# Mutating a minibinder against a RimI-like acetylase

A phenylalanine on one of the target's helices lies where the binder's N-terminal loop and third helix both meet the site. The target is a ribosomal protein S18 acetylase RimI-like enzyme from Labedella, and the binder has 82 residues.

Target sequence: MVDGGSVDLVIRPLRGGDADALALVHVTSWRETYAGLVPEEMYGDEALEQRRAFWTQAVARSLTGEIRSTVRVAELDGRIVGFASAGPSRPGVQKRATELSMIYTLAEVHGRGIGDALLDAVLGDGPAQLWVAEQNPRARRFYARHGFTWDGTRKLDEHIADLAEVLLVR

Starting binder: QEEIFPFLTEEELEEFFKKGEDDMKKLKEFFRKFRESGEKNPKEIFKDFKEILKKNKIKFSPFFWMELMSLFLRFVLLLLSR

Every structure and every effect on binding described here comes from computation, not measurement.

## E2S and E3I

What follows when E2S and E3I remove neighboring charges from the binder's N-terminal loop? Predicted affinity holds about level, so the starting design stays.

Binder E2 hydrogen-bonds to target H26, W30 and Y104 and pairs with R51, whereas serine only grazes R90 and S101. Binder I3 gives up a salt bridge to target R90, but escapes the like charges of E99 and E165 and rests against M102. Losses and gains may cancel.

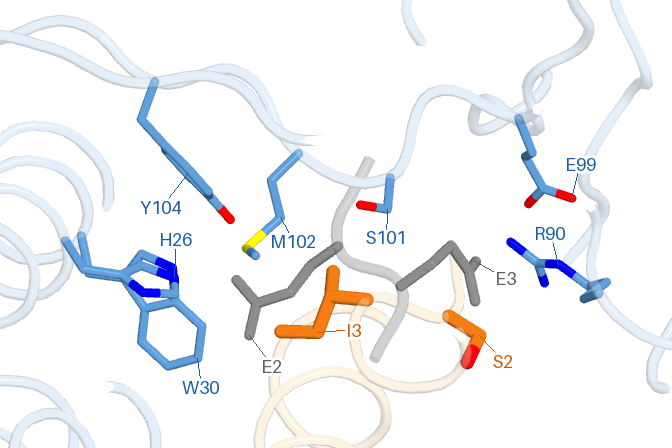
E2S and E3I, old side chains gray and new ones orange, with target H26, W30, R90, M102 and Y104 in blue. Only one of the repeated predictions is pictured each time, with dashes for its possible hydrogen bonds; the text goes by what most predictions agree on, which may be fewer bonds.

## F5S

How does F5S, in the same loop, fare? The variant is far less likely to bind, by the model, and is dropped.

Binder F5 lies against target R90, and serine probably offers the long arginine side chain too little surface. The variant cannot be placed reliably, so its contacts are unknown.

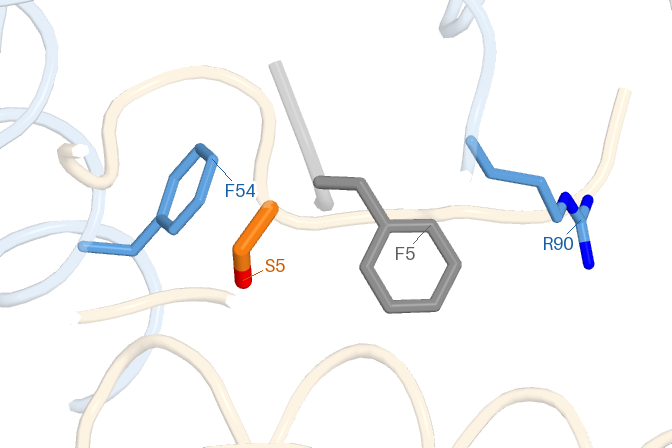
F5S laid onto the earlier design's pose, with target F54 and R90.

## F7T and R32N

What do F7T in the loop and R32N in the first helix do? Predicted affinity decreases sharply, and neither is kept.

Binder F7 fills a largely nonpolar pocket formed by target F54, W55, A58, I67, S69, V71 and S85, while binder R32 has no stable partner. No dependable structure emerges for the variant. An underfilled pocket is a plausible cause, though the mutations are not separated.

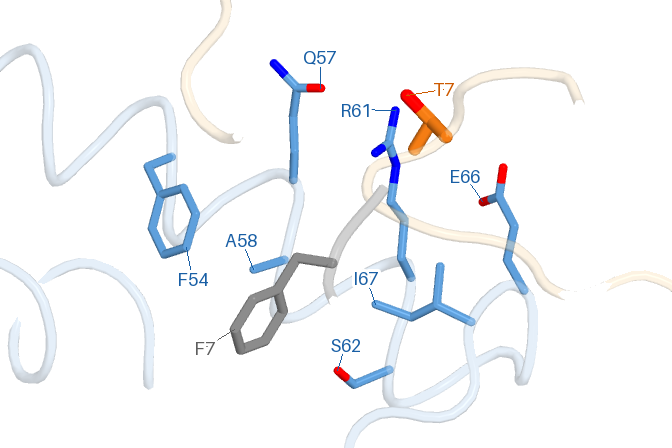
F7T superimposed on the earlier pose, near target F54, A58, R61 and I67.

## E2S, F46Y and V76I

What if E2S comes with F46Y in the second helix and V76I in the third? Predicted affinity increases, making this the best design so far.

Binder Y46 keeps target P39, E41 and M42 as partners, and binder I76 stays on V38. E2's polar contacts go, but binder Q1 gains hydrogen bonds to target E165 and the S101 backbone, while binder E3 leaves R90 and the like-charged E99 for M102. Rearranged loop contacts or fuller packing could help, and no single mutation can be credited.

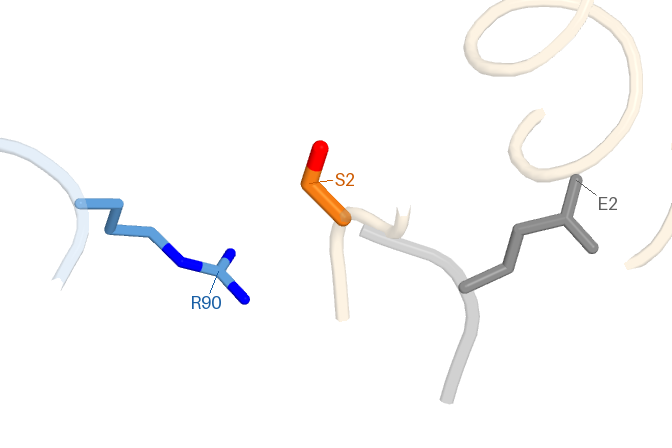
E2S beside target R90, with the old binder laid onto the new pose.

## F72L

Does F72L, in the third helix, change anything? By the model, the variant is more likely to bind, so L72 is carried forward.

Both side chains rest on target M42, and leucine may fit that flexible methionine more comfortably. Elsewhere, binder R35 gains packing against target D162, and binder F17 leaves target P91. These contacts do not clearly explain the gain.

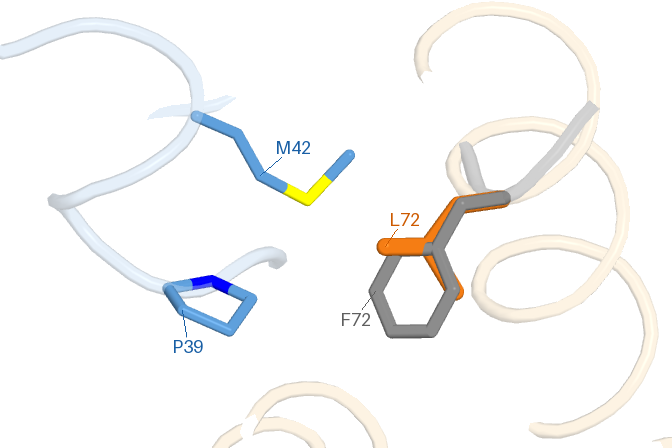
F72L with target P39 and M42.

## F7M, K25W and Y46V

How do F7M, K25W and Y46V perform together? They bring a large decrease in predicted affinity and are discarded.

Binder M7 retains part of the pocket but misses target W55, S69, S85 and M102, the last of which F7 now also reaches. Binder V46 loses target M42, and position 25, in the first helix, has no consistent contact either way. Reduced packing at 7, 46 or both is the likely cost.

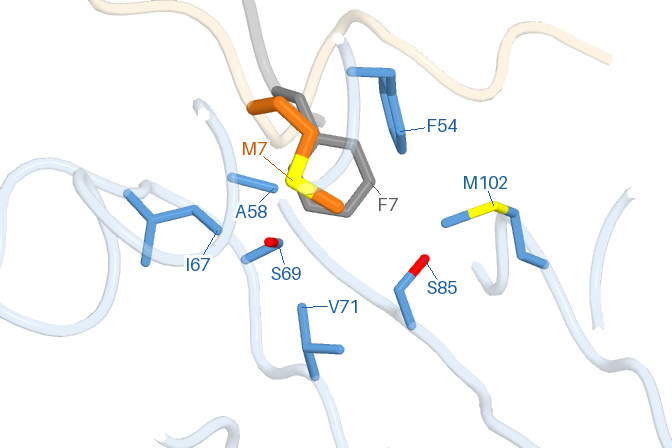
F7M among target F54, A58, I67, S69, V71, S85 and M102.

## F7V

What about F7V alone? Binding becomes much less likely in the model, and F7 stays.

Of the pocket residues, valine reaches only target F54 and A58. This variant isolates position 7 and suggests that being hydrophobic is not enough: the side chain also needs the ring's reach and shape.

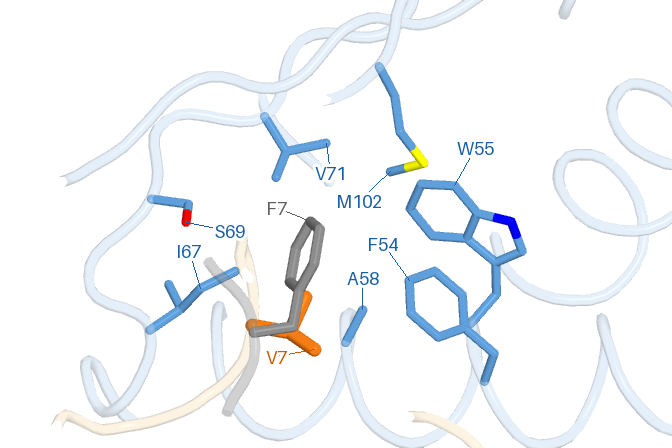
F7V with target F54, W55, A58, I67, S69, V71 and M102.

## L77F

What does L77F do in the third helix? Predicted affinity decreases steeply, so leucine remains.

The ring keeps leucine's contact with target Y34 and adds L37. However, binder I4, M24 and K28 lose target F54, H159 and E158, respectively. The extra bulk may shift the whole binder, gaining local contact at the expense of distant ones.

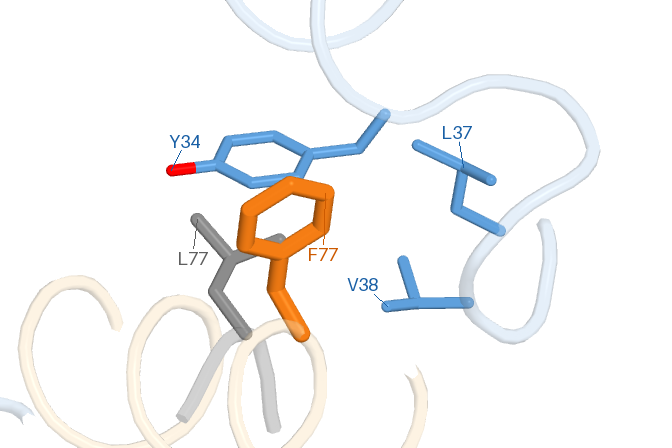
L77F beside target Y34, L37 and V38.

## W65T

And W65T, earlier in that helix? The model makes this variant less likely to bind, and it is set aside.

Binder W65 spreads across target A47, Q50 and R51, while threonine reaches only Q50. A broad ring presumably covers this helical surface better than a short, branched side chain.

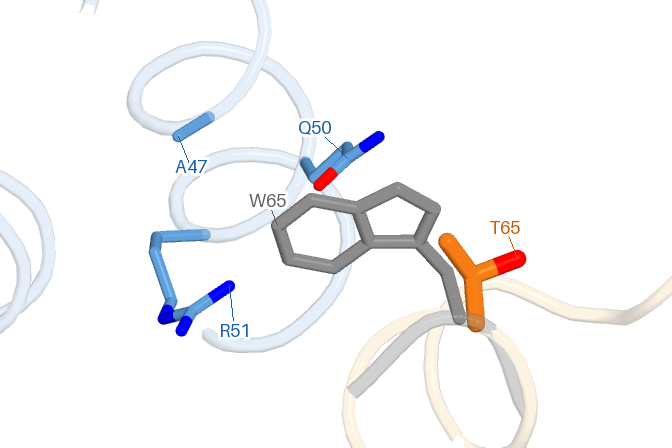
W65T against target A47, Q50 and R51.

## F7H, Y46M and R74S

What comes of combining F7H, Y46M and R74S? The decrease in predicted affinity is large, and none is retained.

Beforehand, binder F7 occupies the pocket, binder Y46 covers target P39, E41 and M42, and R74 in the binder's third helix pairs with target D157 and touches L163. The variant has no trustworthy placement. A polar ring in the pocket or the missing positive charge could hurt, but the effects cannot be separated.

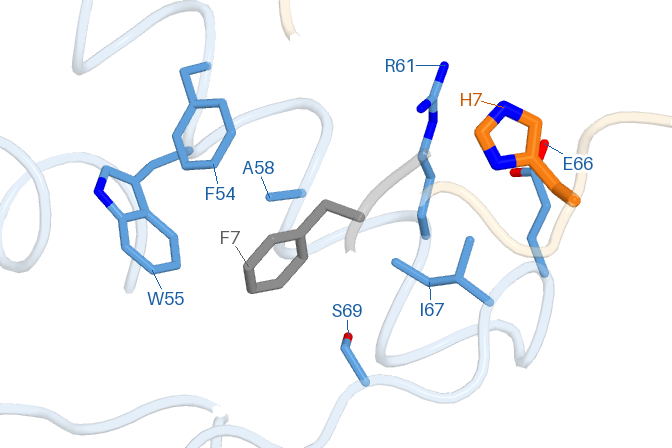
F7H overlaid on the earlier pose, with target F54, W55, A58, R61 and I67.

## F7L, L8R and R35Y

Where do F7L, L8R and R35Y lead? This variant is far less likely to bind, by the model, and is not kept.

Binder L7 holds target F54, W55, A58 and I67 but loses S69, V71, S85 and M102. Loop position 8 only skims target R61 after mutation. In the first helix, binder Y35 lies on target I160, giving up arginine's salt bridge to D162 and hydrogen bond to the A161 backbone. Either set of losses could matter.

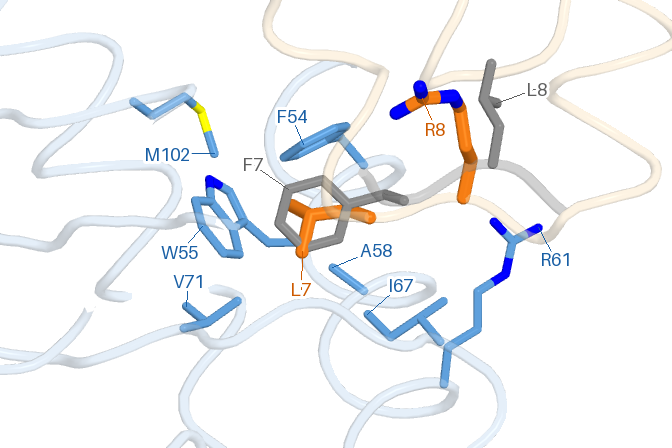
F7L and L8R with target F54, W55, A58, R61, I67, V71 and M102.

## Q1S and P6A

How does the N-terminal loop take Q1S and P6A? Predicted affinity increases, and both join the best design so far.

Binder Q1 only brushes target R90 and E165, whereas S1 hydrogen-bonds to R90 and, through its backbone, to E165. Binder A6 makes lighter contact than proline does with target G87 and S101. The new bonds or a freer backbone may be responsible.

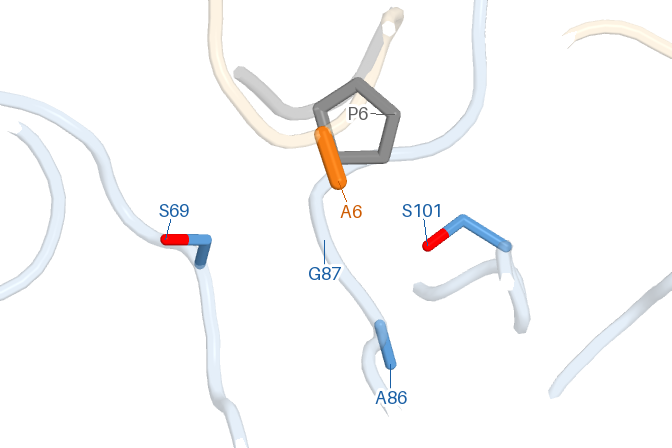
P6A near target S69, A86, G87 and S101.

## E3D, K43M and P62Y

What is the effect of E3D, K43M and P62Y? Predicted affinity decreases greatly, and all are dropped.

Binder E3 now hydrogen-bonds to target H26 and Y104, and binder K43 grazes P39. Binder P62, in the third helix, sits against target A53 and F54. Aspartate may be too short or tyrosine too bulky, but without a reliable structure both ideas remain guesses.

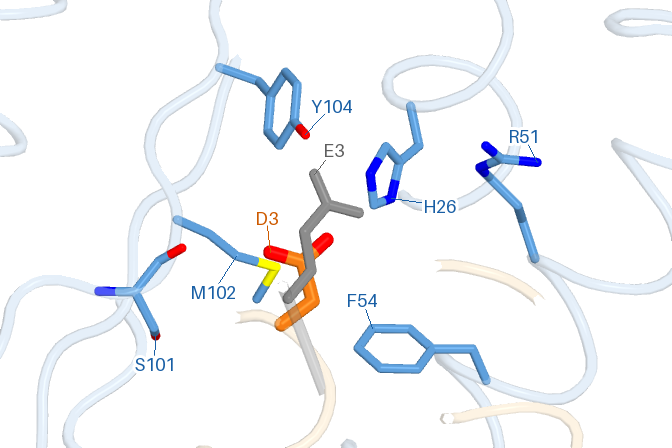
E3D placed on the earlier pose, with target H26, R51, M102 and Y104.

## F60Y

Does F60Y, adding a hydroxyl just before the third helix, matter? It leaves the design less likely to bind, by the model, so F60 stays.

Either ring only skims target Q50, with tyrosine also brushing E46. Farther away, binder S1 loses its hydrogen bond to target E165, and binder F5 loses E99 and S101. The local contacts offer no clear explanation.

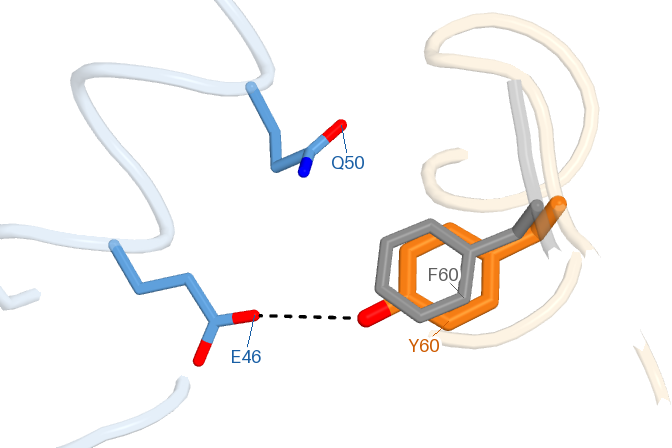
F60Y near target E46 and Q50.

## P42S and M69S

What happens with P42S in the second helix and M69S in the third? A large decrease in predicted affinity follows, and neither is adopted.

Binder S42 stays on target P39 and adds a hydrogen bond to the L37 backbone. Binder M69 lies against target W30 and M42, which serine scarcely reaches. Lost hydrophobic packing may outweigh the new bond, though removing proline could also contribute.

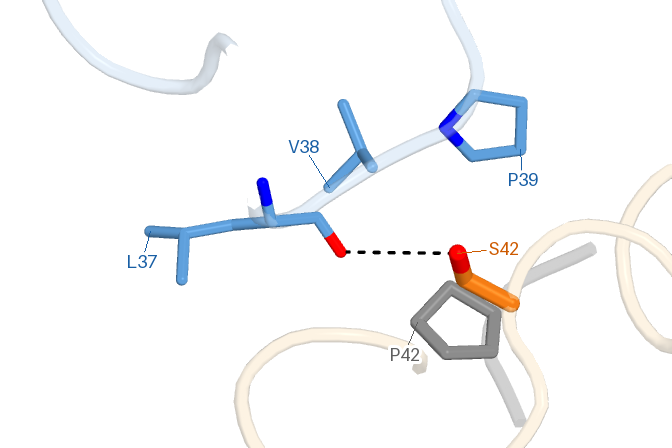
P42S with target L37, V38 and P39.

## What this target wants

The best design overall carries Q1S, E2S, P6A, F46Y, F72L and V76I, and its predicted affinity is far above that of the start, with a confidently modelled interface.

Final binder: SSEIFAFLTEEELEEFFKKGEDDMKKLKEFFRKFRESGEKNPKEIYKDFKEILKKNKIKFSPFFWMELMSLLLRFILLLLSR

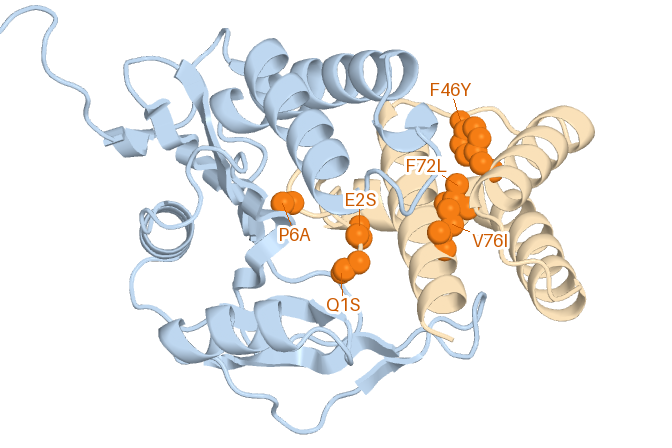
The final complex, target pale blue and binder pale orange, with side chains that differ from the start as orange spheres.

The predictions favor phenylalanine at binder position 7, filling the pocket around target F54, W55 and A58. Every variant replacing it fares far worse, although only valine is tried alone. They also favor aromatic side chains at binder 5, against target R90, and at binder 65, across target A47, Q50 and R51. Leucine is preferred to phenylalanine at binder 72 and 77, facing target M42 and Y34, and phenylalanine to tyrosine at binder 60.

Combined mutations give more tentative support to small residues at binder 1, 2 and 6, and to packing by Y46, M69 and I76. The same holds for binder E3 near target H26 and Y104, and binder R35 and R74 opposite target D162 and D157. The predictions argue against shrinking the aromatic anchors at 5, 7 and 65, and against accepting a new local contact that costs packing elsewhere.